Side-chain replacements in a minibinder for a DUF1307 protein

The site on this DUF1307 domain-containing protein from Erysipelotrichaceae mixed methionine, valine and aromatic side chains with charged and hydroxyl-bearing ones. A binder had to cover the greasy parts while leaving the polar groups with partners or access to water.

Target sequence: MKKLLCSALILLCLSGCGSDKKEEPQKTTKCTMEQKSGDITFTTTQDITYAGDVVKSQKQTVSATLDKDDKDMQKKVEATIKENKEKYKDMKGISYEAGIDKNNLYTEVITFDFSKVSATDYGKVTNQKLEGDKLEIDYNQSISNLKKQKFTCN

Starting sequence of the 89-residue minibinder: MVINKVFLTVQEHNIEKQKDAKSMERYRKQVEEFIENNPNVPLDFVEQLIKELKKVIKDADDDGDDDDDLRKARKKFLKYLEKVKKQMQ

Modelled complex:
């Protein structure tokens, strides 16, 4: 009969478990860059949420003011948005929103929840050949790569 | 980083939109700068630009377009993109 020893260990475990239960706190880093294409300036923002060294979620926001007089470009951009909405609609852990407003401002927001997204779907979106169901995205490597791509991170 | 397909759509449209050699050369330099600043550009991005540029060259030839300077500027841009593709492989 060892139940009395288990009861004493449970009491001590409750007192100590408070310090060992805490996961790494979540933090967010924002990185931004601009680039030109013809007369259009694209602004891209990456909001990276991480705990310890592991990225938990990422939000990519892209915006650009399109030429109000280039109706063919606007039409092609709207067609691409429609294709993207169809592509993303069944991808668990990925959200996609985009549009062109009345002032010709194109905006696109892609959000990743890396606890839900499959390696297969992430590979499709990033054009990589990835296999399996699990992704682990390193925070420091992600920031290093973004800085190499001329993002400024705060 | 996620490939922004709308950005690619705009690049493809800009290839089509350049109507003279000077504007095509200016645009080529913008793409060169983008690629130089983004050494991790996906191969698919480069391949799609090559595909669009080849289509624009072919369509101009099929339409009997005789702007030799623009044709040369387009081919110079194509040669640059093919070089980038080769270096990425």
């Amino acid at each position: 009969m060892k139940k009395l020893l288990c009861s004493a260990l449970i009491l001590l475990c409750l007192s100590g478990c408070g310090s060992d239960k805490k996961e790494e706190p979540q933090k967010t880093t924002k990185c931004t860059m601009e680039q030109k294409s013809g007369d259009i300036t694209f602004t891209t923002t990456q909001d990276i949420t991480y705990a310890g060294d592991v990225v938990k979620s990422q939000k990519q926001t892209v915006s650009a003011t399109l030429d109000k007089d280039d109706k063919d470009m606007q039409k092609k951009v709207e067609a691409t948005i429609k294709e993207n909405k169809e592509k993303y609609k069944d991808m668990k852990g990925i959200s996609y929103e985009a549009g062109i407003d009345k002032n010709n401002l194109y905006t696109e927001v892609i959000t990743f929840d890396f606890s839900k997204v499959s390696a297969t779907d992430y590979g499709k979106v990033t054009n990589q050949k990835l296999e399996g169901d699990k992704l682990e995205i390193d925070y420091n490597q992600s920031i290093s790569n973004l800085k190499k791509q001329k993002f400024t991170c705060n | 980083m996620v490939i922004n397909k709308v950005f690619l759509t705009v690049q493809e449209h800009n290839i089509e939109k350049q109507k003279d050699a000077k504007s095509m050369e200016r645009y080529r330099k913008q793409v060169e700068e983008f690629i130089e600043n983004n050494p991790n550009v996906p191969l698919d991005f480069v391949e799609q630009l090559i595909k669009e540029l080849k289509k624009v060259i072919k369509d101009a030839d099929d339409d009997g377009d005789d702007d030799d300077d623009l044709r040369k500027a387009r081919k110079k841009f194509l040669k640059y993109l093919e070089k980038v593709k080769k270096q990425m492989q």

All structures and binding outcomes here were computed, and none was measured. Each variant was made from the running best and compared with it. Replacements always refer to the binder, and the starting design was the first running best.

The F34K variant was predicted to be a far worse binder than the running best. In the binder's second helix, F34 had rested against target Q35, whereas lysine found no lasting partner. The binder moved, losing its links to target G38, D39 and K150, so the ring may have helped seat this helix. F34 was kept.

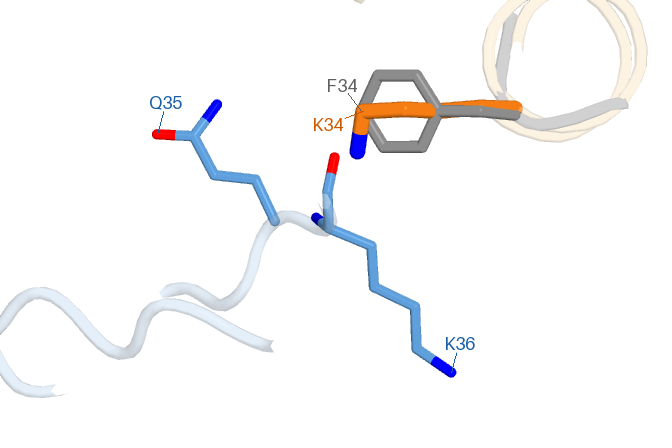
F34K near target Q35 and K36, with the old binder laid onto the new pose, the old side chain gray, the new one orange and target residues blue. Throughout, dashed lines are the polar contacts of just the one model drawn; a bond that most other predictions lack is treated as absent in the text.

With V6I and Q30R made together, predicted binding went down. Isoleucine in the first helix touched the same target residues as valine: V77, T80 and Y106. In the second helix, R30 traded a hydrogen bond to the target's G38 backbone for a salt bridge to D39, while binder R26 lost its own bridge to D39. Neither replacement could be blamed alone, and both were dropped.

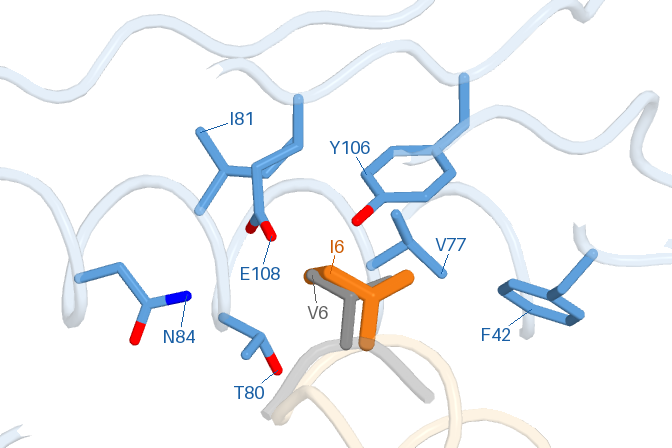
V6I among target F42, V77, T80, I81 and Y106.

Once I3P was made, the modelled interaction was about as strong as in the running best. In the binder's opening loop, I3 had only grazed target V125, and proline lay against T126 instead. The loop evidently tolerated a rigid residue, but I3 was retained.

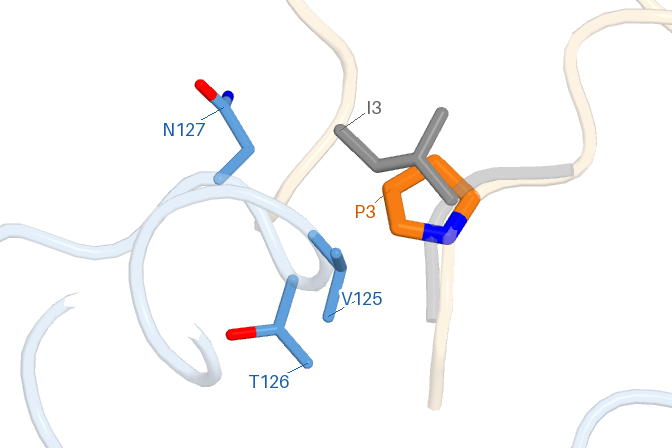
I3P beside target V125, T126 and N127.

The F7P variant was a far worse binder in the prediction. F7, in the first helix, had lain against target Q35 and F42. Proline met T126 instead, in a different binding arrangement. Removing the aromatic ring and putting a residue with no amide hydrogen into a helix could both have contributed. F7 stayed.

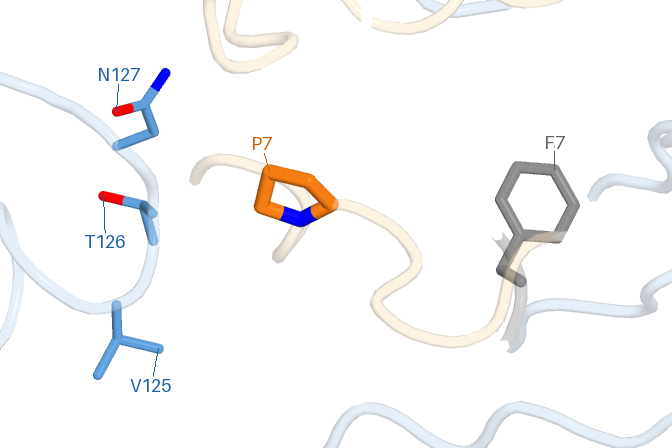
F7P near target V125, T126 and N127, with the old binder laid onto the new pose.

When M1H and V10W were combined, computed binding stayed put. Histidine at the binder's tip hydrogen-bonded to target Q149 but gave up methionine's contact with F151. Tryptophan in the first helix kept valine's partners, target F42 and M73, reached I40 and hydrogen-bonded to S37. Binder N14 meanwhile lost its bond to S37 and binder K17 its salt bridge to D70, so gains and losses may have cancelled. The pair was not kept.

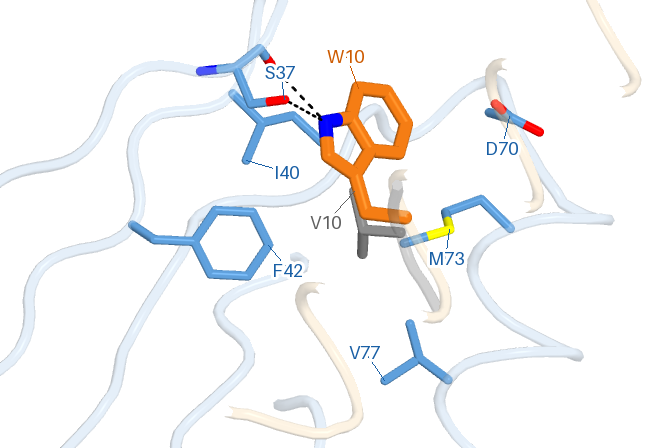
V10W among target S37, I40, F42 and M73.

After V10L, the predicted interaction was essentially preserved. Leucine held on to target F42 and M73 and extended to V77. This greasy patch seemed to have room for a larger side chain without rewarding it, and V10 remained.

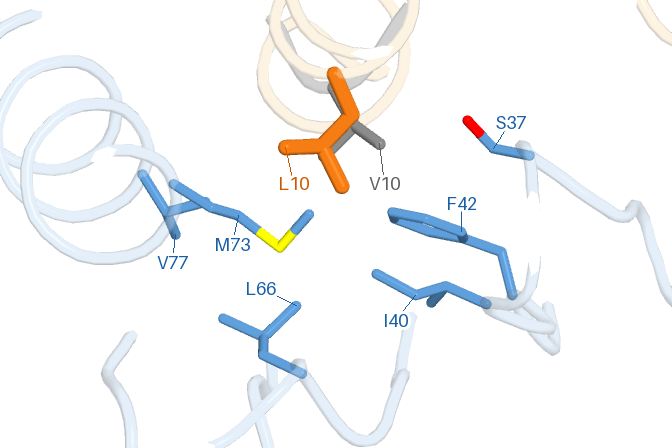
V10L among target F42, M73 and V77.

The variant carrying K5R and V10P was predicted to bind far worse than the running best. Both lay in the first helix, where K5 had skirted target T80, E83 and N84 and V10 had covered F42 and M73. The complex could not be modelled reliably, leaving no new contacts to read. A helix disrupted by proline was a plausible cause, and the pair was discarded.

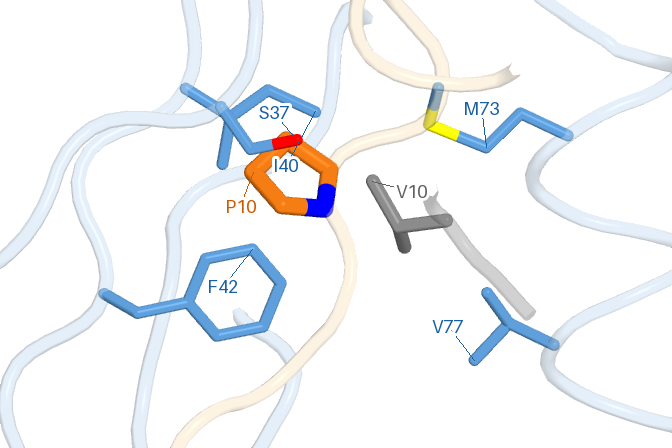
V10P near target F42, M73 and V77, with the variant laid onto the earlier design's pose.

With V10D and Y27M, expected binding fell steeply, and again no trustworthy placement emerged. Y27, in the second helix, had only brushed target S37 and G38. Aspartate would have put a charge against target F42 and M73, where shedding water is costly, making it the likelier culprit, though it was not tested alone. Neither was carried forward.

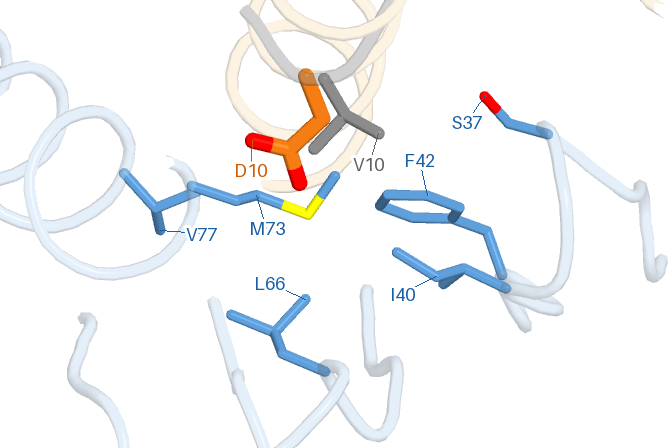
V10D near target F42, M73 and V77, with the variant laid onto the earlier design's pose.

Once K5R was made by itself, the predicted interaction was strengthened. Arginine, like lysine, barely reached target T80 and N84, so its own contacts did not explain the gain. Elsewhere, binder I3 settled against target T126 and formed a main-chain hydrogen bond with V125, while the binder's bonds to target Q60 and E108 and its F34 contact with Q35 disappeared. This became the running best, which also pointed to proline as the trouble in the earlier K5R and V10P pair.

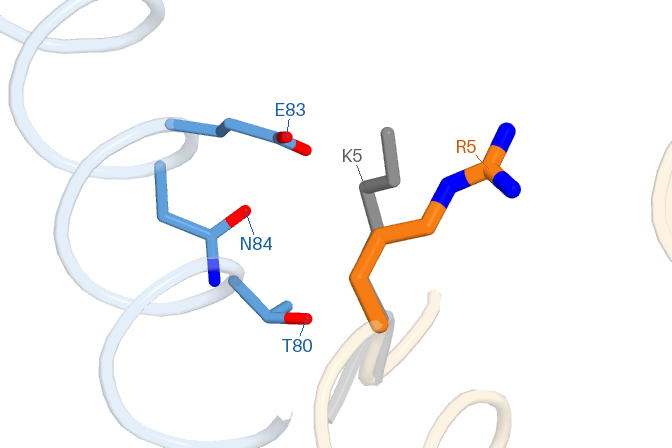
K5R beside target T80, E83 and N84.

The M1F variant was computed to be a worse binder than the new running best. Methionine had touched target Q149 and F151, and phenylalanine touched only Q149. That loss was an incomplete explanation, since the histidine variant had also lost F151 without an overall penalty. M1 was retained.

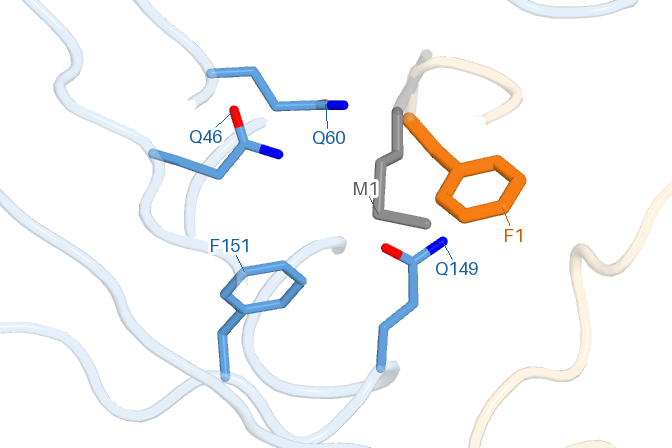
M1F near target Q149 and F151.

When M1F was paired with I3W, predicted binding also went down. This time F1 reached both target Q149 and F151, and W3 kept isoleucine's contacts with V125 and T126. The opening loop regained bonds to target Q60 and E108, but binder F7 and Q11 drew away from S37, and binder R26 lost D39. Restoring the F151 contact was thus not enough, and both replacements were dropped.

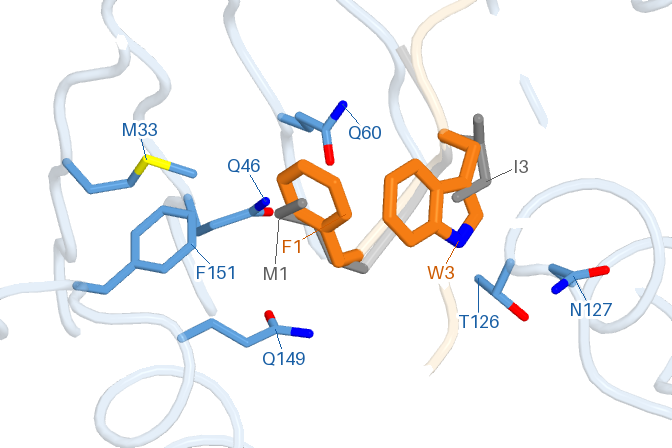
M1F and I3W near target T126, N127, Q149 and F151.

After N37D, the modelled interaction was about the same as before. At this second-helix position, aspartate kept asparagine's contact with target K150 and added a salt bridge to it. An exposed ion pair competes with water, which may be why it brought no clear gain. N37 stayed.

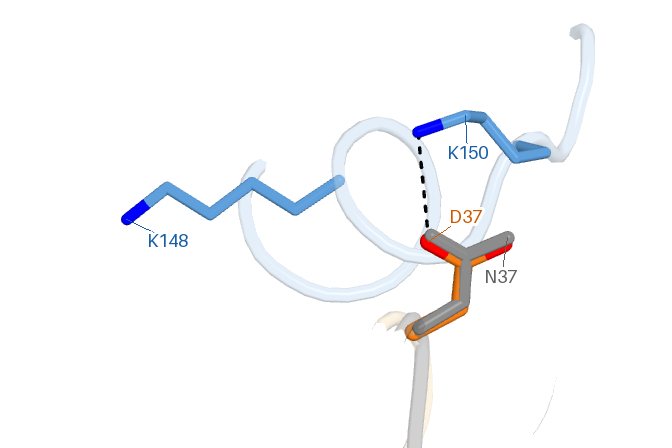
N37D beside target K148 and K150.

The variant with I3L and H13F was a far worse predicted binder. In the first helix, H13 had hydrogen-bonded to target D70 and K76 and touched D72 and M73. Phenylalanine, unable to make those bonds, touched only K76. The binder shifted, and L3 left target V125 and T126 for I48, Q58, S142 and N145. Losing histidine's polar ring was a reasonable but unisolated cause, and neither replacement was kept.

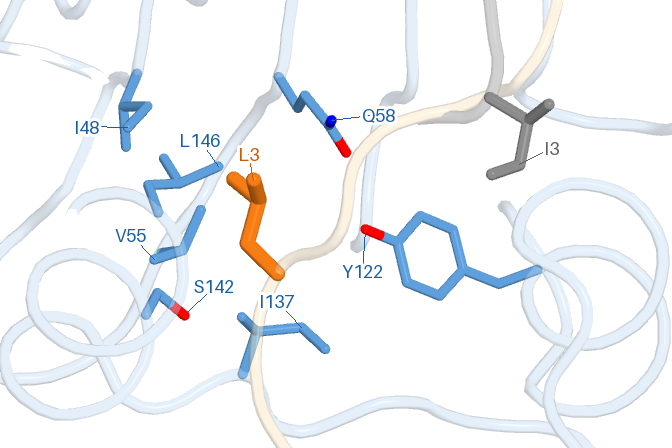
I3L near target I48, Q58 and S142, with the old binder laid onto the new pose.

With N14M and F45H, predicted binding went up. In the first helix, N14 had hydrogen-bonded to target S37, whereas methionine lay against both S37 and M73, extending the nonpolar cover. Position 45, in the third helix, had no persistent target partner before or after. Binder Q11 lost target S37 and binder K17 lost a salt bridge to D67. Methionine was the more direct explanation, although an indirect effect of H45 remained possible. Both entered the running best.

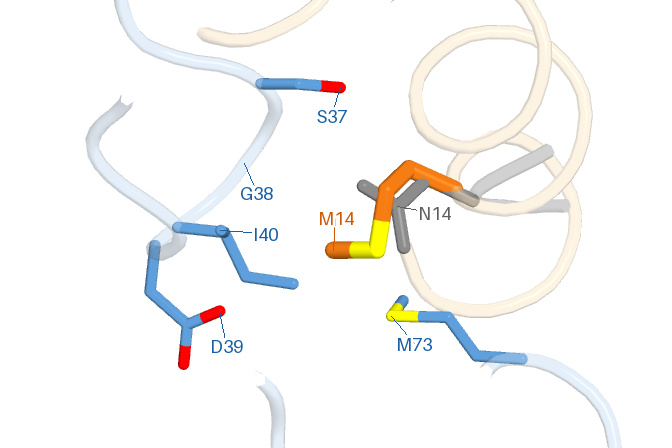
N14M among target S37, I40 and M73.

Once N4M and Y27F were made, the computed interaction held roughly level. In the opening loop, methionine kept asparagine's contact with target V62 and exchanged a hydrogen bond to Y106 for contact with T44. F27 sat closer against target S37 than tyrosine had. The added packing may have just offset the lost bond, and the pair was set aside.

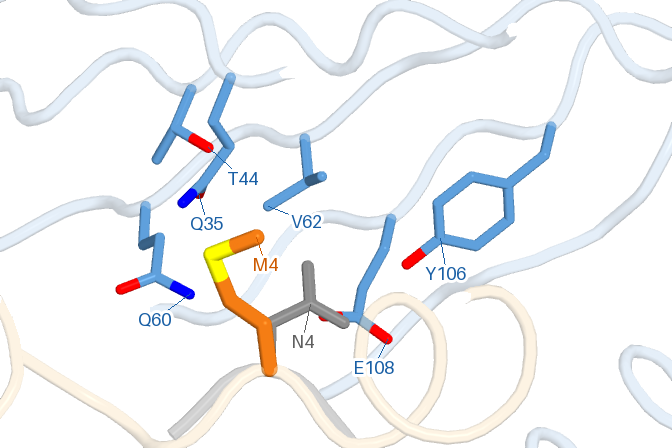
N4M among target T44, V62 and Y106.

The variant with V6F and T9S, both in the first helix, was predicted to be a far worse binder. Phenylalanine kept target V77 and Y106, left T80, and reached F42, V62, A64 and L66, while binder N4 lost its bond to Y106. Serine kept threonine's hydrogen bond to target T80 but no longer touched K76. Crowding by the ring or loss of threonine's methyl group could have been responsible. Both were dropped.

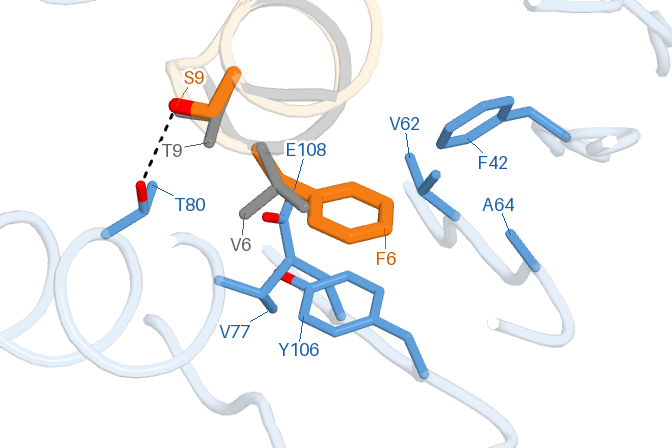
V6F and T9S among target F42, V62, V77, T80 and Y106.

When Q18I was made, expected binding was about unchanged. Glutamine, in the loop after the first helix, had only skimmed target G38, and isoleucine found no regular partner. Binder M14 traded target M73 for G38 and I40, apparently at little cost. Q18 was retained.

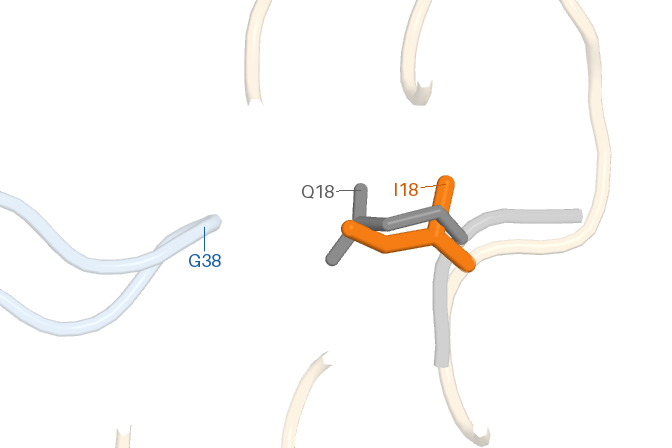
Q18I near target G38.

The overall best carried K5R, N14M and F45H. It was predicted to bind far better than the start, with a confidently modelled interface.

Final sequence: MVINRVFLTVQEHMIEKQKDAKSMERYRKQVEEFIENNPNVPLDHVEQLIKELKKVIKDADDDGDDDDDLRKARKKFLKYLEKVKKQMQ

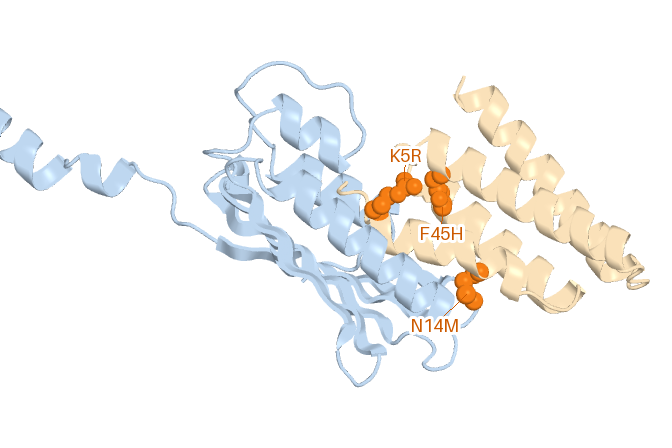
The final complex, with the target pale blue, the binder pale orange and side chains differing from the start as orange spheres.

The predictions favored an intact first helix carrying the interface. Its nonpolar face used a compact V6 against target V77, T80 and Y106, an aromatic F7 against Q35 and F42, and a hydrophobic residue at 10 over F42 and M73, where valine and leucine were comparable. Methionine at 14, bridging target S37 and M73, was favored in company with H45. On the polar side, the best model used T9 at target T80 and K76, H13 at D70 and K76, and K17 at D70. Arginine was preferred to lysine at 5, and the opening loop ran along target V125 and T126.

The predictions argued against proline at binder positions 7 or 10, lysine at 34 and phenylalanine at 1. On the weaker evidence of paired replacements, they also disfavored a charge at 10, extra bulk at 6 and a purely nonpolar ring at 13. New salt bridges to target D39 and K150 came with no predicted gain.